# Side-chain replacements in a minibinder for a peptidyl-prolyl cis-trans isomerase

A phenylalanine sits on a strand of our target, a peptidyl-prolyl cis-trans isomerase, in a site that mixes oily side chains with charged loops. Facing it is an 88-residue minibinder with three helices. Every structure and binding effect here is computed, not measured in a laboratory.

Target sequence: MKDKSVESGGNAGMPAADDNMTMTIHFTLRLEDGTEVDTTRGKRPAEFVFGDGNLPPGFEKPIRGMHPGETRVSEVTPEHAFGPWNPQNVQKLKRSDFEDQEALEEGVVMSFADPTGGGELPGVIRSVDEQQVEVDFNHPLAGRTLTFEVEVLEVTPTTTH

Starting binder: SPEEIKQAKLQKRIDEEFEKIVAKMYEAKDKLKAGEITKEETQKLLKKYIKEFAEIQLEIVKQGANKDVIKSIYLKIYALYFLSYLMQ

Predicted structure:
Amino acid sequence: MKDKSVESGGNAGMPAADDNMTMTIHFTLRLEDGTEVDTTRGKRPAEFVFGDGNLPPGFEKPIRGMHPGETRVSEVTPEHAFGPWNPQNVQKLKRSDFEDQEALEEGVVMSFADPTGGGELPGVIRSVDEQQVEVDFNHPLAGRTLTFEVEVLEVTPTTTH
Amino acid sequence: SPEEIKQAKLQKRIDEEFEKIVAKMYEAKDKLKAGEITKEETQKLLKKYIKEFAEIQLEIVKQGANKDVIKSIYLKIYALYFLSYLMQ
């Protein structure tokens, strides 16, 4: 990777997105049907360290090699983002066990006790009938193909503390 | 109409609460970068903030939020999960 290794005297090239670079970007994240999930446009740009292992590979791979001022739109599939949607993570619970009956509507996110961990797990209400509530415990973005639009604003070497 | 005004007020409240949660997430990231909290503590805070936003949703739904407002909240929760990867 020679473009980033130009350092002294000449400044022959612009820095590029690569491991251990601090990235400043604007992004827009959309579902496959075009619905906008989030955008940083008109707001504070996102800042992160490329290659630190926090961002799933499907989001980092399309950014690699980009320079400041460049924009790229990419598609990120579930296997490279948040994994497949698993139907075994959808559970039917008794409606009578819910305290907030008025809040039982499709799309509502609720917290549930984790029987194994002592913490809480989010679940999405998928359907409600007179006796049962179907709750989806998958990661909210599991099984989704996403559109990831990125504009790179700055690329700088990451300084360690 | 009165119903449209009600839904606009609920949507505005959710937009405002979302931005407060995002600000808290950035504050946690700043503390992590400064060495004031650990990565594990940061992850716990981020999960706590997402839960706080989901609890505000329950209030909004009980106030009569329509399906469009509920969908907006659902998408914002997705956004918070995505943002949490950038904050740690």

Each mutant is made from, and compared with, the working design, meaning the best binder so far.

## Leu83Ala

How does Leu83Ala affect the thermodynamic favourability of binding?

Prediction: It is essentially unaffected. Leu83, on the binder's third helix, rests against target Phe27, whereas alanine only grazes target Asp38. The leucine's contact seems dispensable, but the working design stays unchanged.

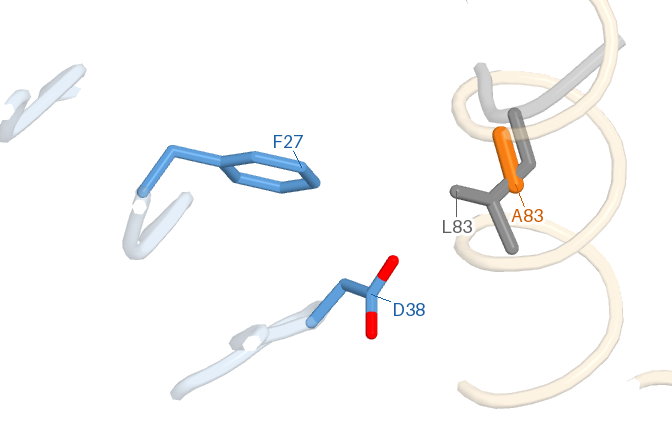
Leu83Ala near target Phe27 and Asp38, with the old side chain gray, the new one orange and target residues blue. Each close-up shows one of several predicted models, with close polar atoms joined by dashes; only those that persist from model to model count as bonds in the text.

## Leu75Phe

Does Leu75Phe reduce the binder's affinity?

Prediction: Yes, affinity seems to decrease. This third-helix position keeps its contact with target Thr35 and adds Leu31, but binder Lys29 loses its hydrogen bond to target Glu47's backbone. The bulkier ring may disturb the fit, and leucine stays.

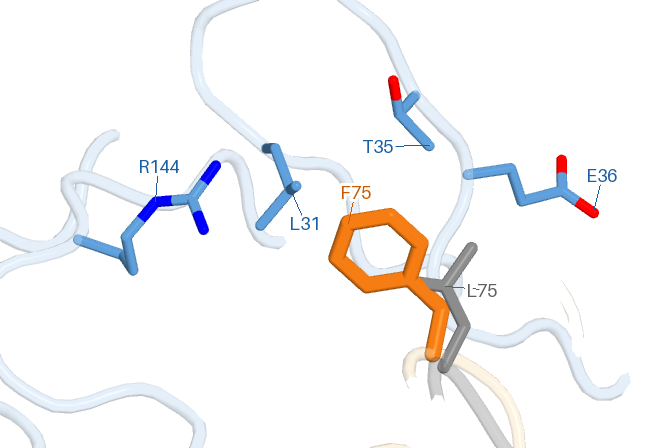
Leu75Phe beside target Leu31 and Thr35.

## Ile14Ala/Leu46Asn/Lys62Arg

Does Ile14Ala/Leu46Asn/Lys62Arg leave affinity intact?

Prediction: Affinity actually increases, and all three replacements enter the working design. Binder positions 14 and 46, on the first and second helices, make no lasting target contact before or after. Second-helix Arg62 keeps lysine's salt bridge to target Asp100. These contacts neither explain the gain nor single out one replacement.

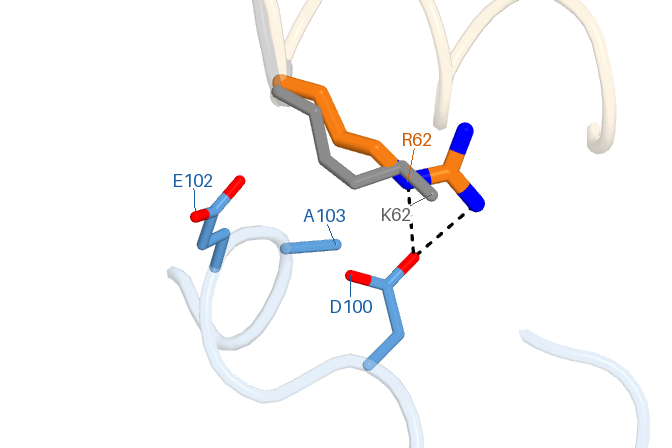
Lys62Arg near target Asp100, Glu102 and Ala103.

## Lys33Glu/Gln57Val/Tyr74Met

Is Lys33Glu/Gln57Val/Tyr74Met beneficial, detrimental or neutral?

Prediction: Strongly detrimental, so none is kept. On the binder's first helix, Glu33 puts a like charge beside target Glu47, where lysine forms a salt bridge. On the second, Val57 gives up glutamine's packing against target Val108 and Val109 and its hydrogen bond to the Val109 backbone. On the third, Met74 only brushes target Gly107 and Val124, whereas tyrosine rests on Val124. Any of these could contribute.

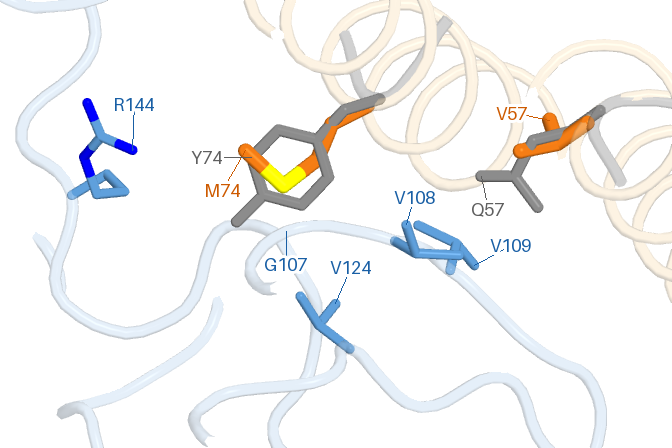
Tyr74Met and Gln57Val near target Gly107, Val108, Val109 and Val124.

## Phe82Glu

What does Phe82Glu do to the favourability of binding?

Prediction: It goes down sharply. The binder's third-helix Phe82 nestles among target Phe27, Leu29, Leu55, Phe59, Phe148 and the target's own Phe82. Glutamate trades all this for a hydrogen bond to target His139, and the binder shifts, rearranging contacts elsewhere. A charge probably suits this oily pocket poorly. Phenylalanine stays.

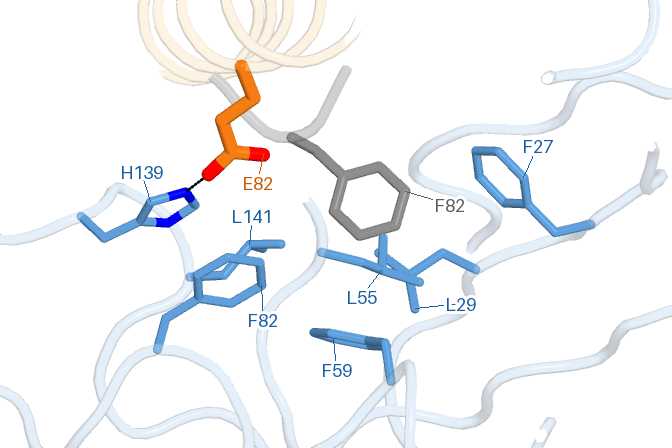
Binder Phe82Glu with target Phe27, Leu29, Phe59 and His139.

## Ile77Met

Does Ile77Met weaken binding?

Prediction: No, affinity seems steady. Both side chains lie against target Val109 from the third helix, suggesting that either hydrophobic shape serves. The working design keeps isoleucine.

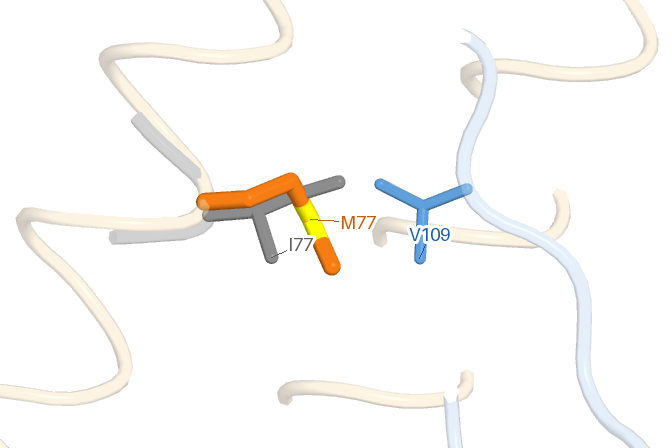
Ile77Met beside target Val109.

## Tyr26Asn

Does Tyr26Asn leave affinity intact?

Prediction: Yes, affinity is about the same. The binder's first-helix Tyr26 leans on target Arg44 and Pro45 and hydrogen-bonds to their backbones. Asparagine keeps only the Arg44 packing, so those bonds apparently add little. Tyrosine remains.

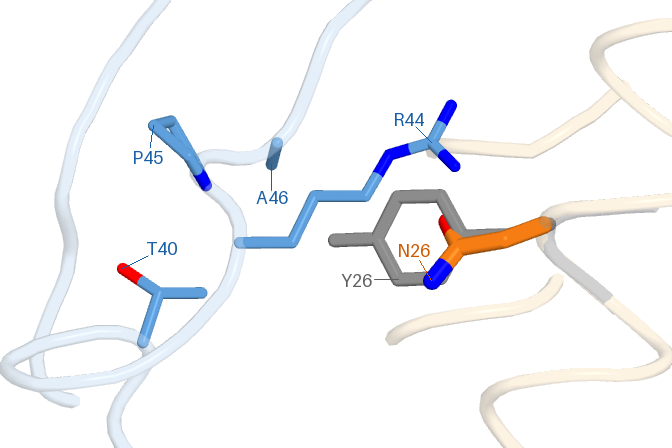
Tyr26Asn near target Arg44 and Pro45.

## Phe82Leu

Which label fits Phe82Leu: beneficial, detrimental or neutral?

Prediction: Strongly detrimental. Leucine still reaches target Phe27 and Leu29 but loses target Leu55, Phe59, Phe82 and Phe148. Being hydrophobic seems insufficient when the side chain cannot fill the pocket, and the replacement is dropped.

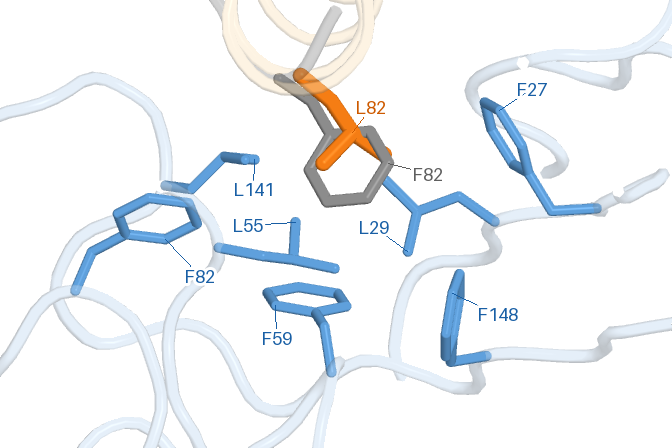
Binder Phe82Leu among target Phe27, Leu29, Leu55, Phe59 and Phe148.

## Leu86Tyr

How does the favourability of binding respond to Leu86Tyr?

Prediction: It goes down, so leucine stays. The binder's third-helix Leu86 touches target Phe27, Phe48 and Leu55. Tyrosine keeps Phe27 but exchanges the others for target Ala46 and a hydrogen bond to Asp38. Losses elsewhere include binder Glu19's salt bridge to target Lys43. The larger, more polar side chain probably fits this hydrophobic patch less well.

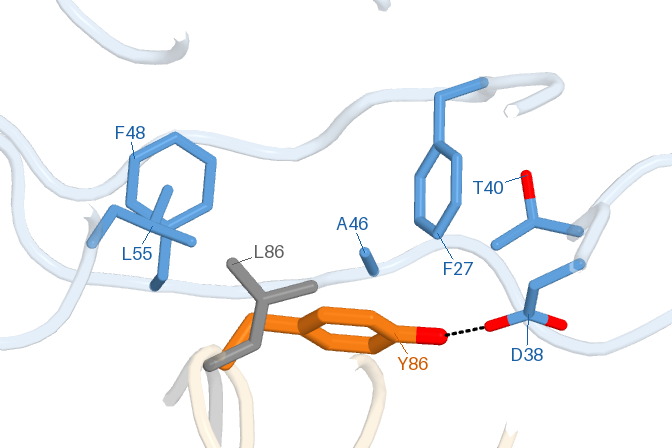
Leu86Tyr near target Phe27, Asp38, Ala46, Phe48 and Leu55.

## Ala54Leu

Does Ala54Leu reduce the binder's affinity?

Prediction: No, affinity seems to increase, and Leu54 joins the working design. On the second helix, alanine hardly reaches target Val109, while leucine settles against it, plausibly burying more hydrophobic surface. Binder Tyr74 also gains contact with Val109 and a hydrogen bond to target Arg126, and binder Tyr85 gains one to target His139.

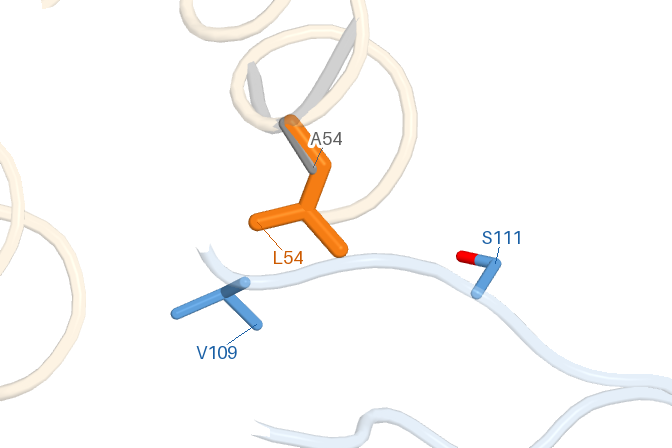
Ala54Leu beside target Val109 and Ser111.

## Phe82Met

Does Phe82Met leave affinity intact?

Prediction: No, affinity drops. Methionine retains target Phe27, Leu29 and Phe59 but misses Leu55 and Phe148, and the new hydrogen bonds from binder Tyr74 and Tyr85 disappear. A flexible chain seems to fill the pocket less well than the ring, which stays.

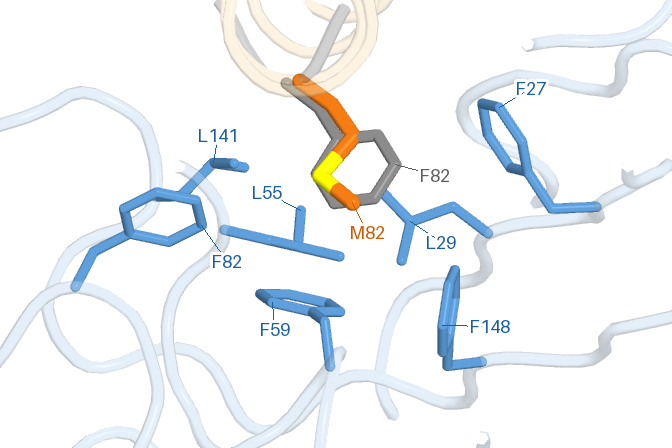
Binder Phe82Met among target Phe27, Leu29, Leu55, Phe59 and Phe148.

## Arg62Lys

Is Arg62Lys beneficial, detrimental or neutral?

Prediction: Neutral. Lysine preserves the packing and salt bridge with target Asp100 and also touches target Glu102 and Ala103. Either positive side chain appears adequate, and arginine remains.

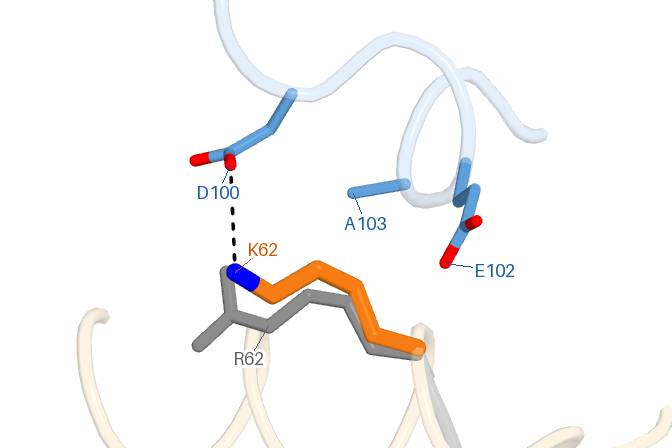
Arg62Lys near target Asp100, Glu102 and Ala103.

## Tyr81Arg

How does Tyr81Arg affect the favourability of binding?

Prediction: It goes down. The binder's third-helix Tyr81 spans target Pro122 and Pro140, while arginine reaches only Pro140. Binder Tyr74 and Tyr85 again lose their hydrogen bonds. Aromatic rings stack well against prolines, which may explain the difference. Tyrosine is retained.

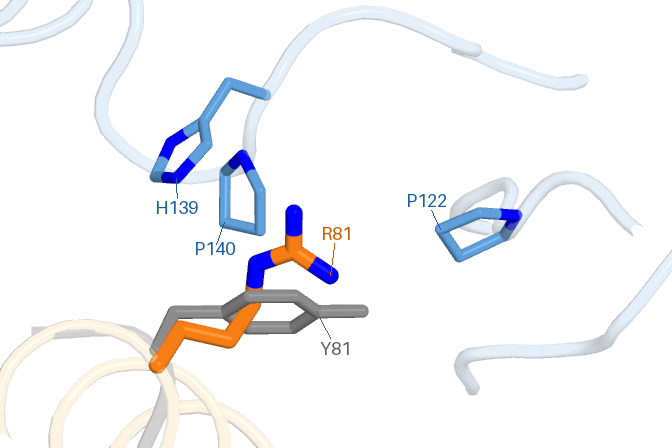
Tyr81Arg near target Pro122, His139 and Pro140.

## Tyr78Leu

Does Tyr78Leu weaken binding?

Prediction: No, affinity seems to increase, and Leu78 is carried forward. This third-helix leucine keeps tyrosine's packing against target Pro140 and Leu141 without the hydrogen bond to the Pro140 backbone. Among other adjustments, binder Tyr74 switches its hydrogen bond from target Arg126 to Arg144. A smaller side chain may sit more comfortably, though the contacts offer no clear explanation.

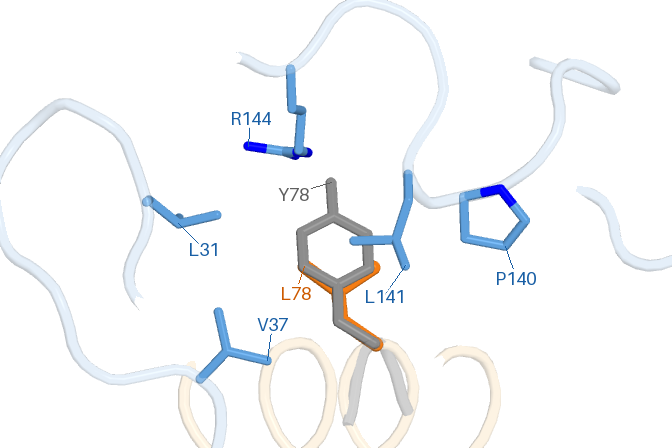
Tyr78Leu near target Pro140, Leu141 and Arg144.

## Ala34Glu

Does Ala34Glu leave affinity intact?

Prediction: Yes, affinity holds. Neither side chain at this first-helix position makes lasting contact with the target, which probably explains why the added charge matters little. Alanine stays.

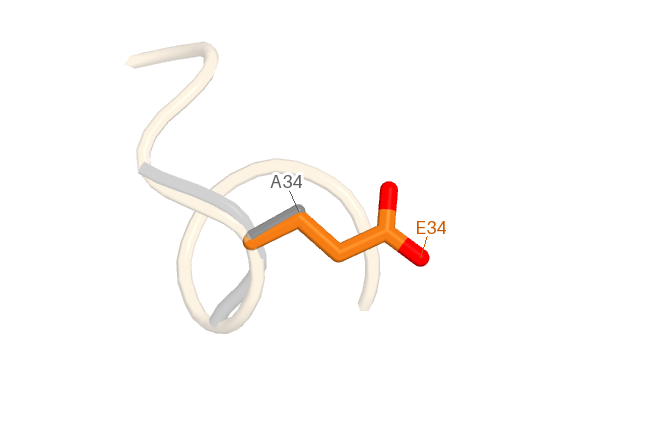
Ala34Glu, with no target residue close enough to draw.

## Arg62Lys alongside Leu78

With binder Leu78 in place, is Arg62Lys beneficial, detrimental or neutral?

Prediction: Neutral again. Lysine matches arginine's salt bridge to target Asp100, and its added contacts with target Glu102 and Ala103 bring no evident advantage. Arginine is kept.

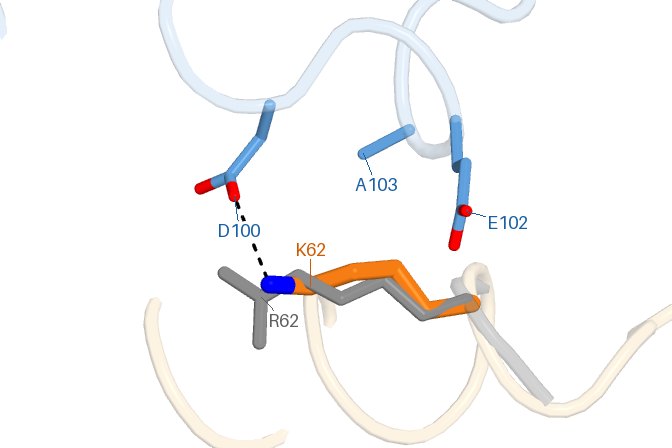
Arg62Lys beside target Asp100, Glu102 and Ala103.

## The final design

The best design of the series carries Ile14Ala/Leu46Asn/Ala54Leu/Lys62Arg/Tyr78Leu. It is predicted to bind far better than the starting binder, and its interface is modelled with confidence.

Final sequence: SPEEIKQAKLQKRADEEFEKIVAKMYEAKDKLKAGEITKEETQKLNKKYIKEFLEIQLEIVRQGANKDVIKSIYLKILALYFLSYLMQ

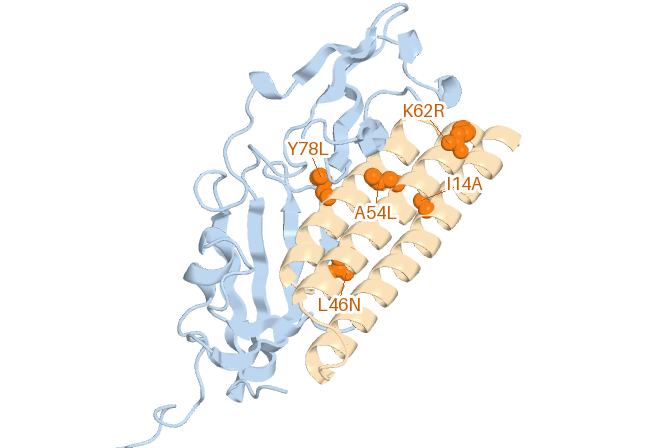
The final complex, with the target pale blue, the binder pale orange and side chains that differ from the start as orange spheres.

## What this target wants

The predictions favour a hydrophobic third helix anchored by phenylalanine at binder position 82, in the pocket around target Phe27 and Phe59. Nearby on the binder, they prefer leucine to an aromatic ring at 75, 78 and 86, and tyrosine to arginine at 81.

A second patch centres on target Val109, where the predictions favour binder Leu54 and accept isoleucine or methionine at 77. Binder Lys33, Gln57 and Tyr74 look worth keeping, although they are tested only together. Either arginine or lysine serves at binder position 62, opposite target Asp100, and binder positions 26, 34 and 83 tolerate the replacements tried.

Above all, the predictions argue against putting a charged or smaller side chain at binder position 82, and they caution against trading hydrophobic packing for a new hydrogen bond.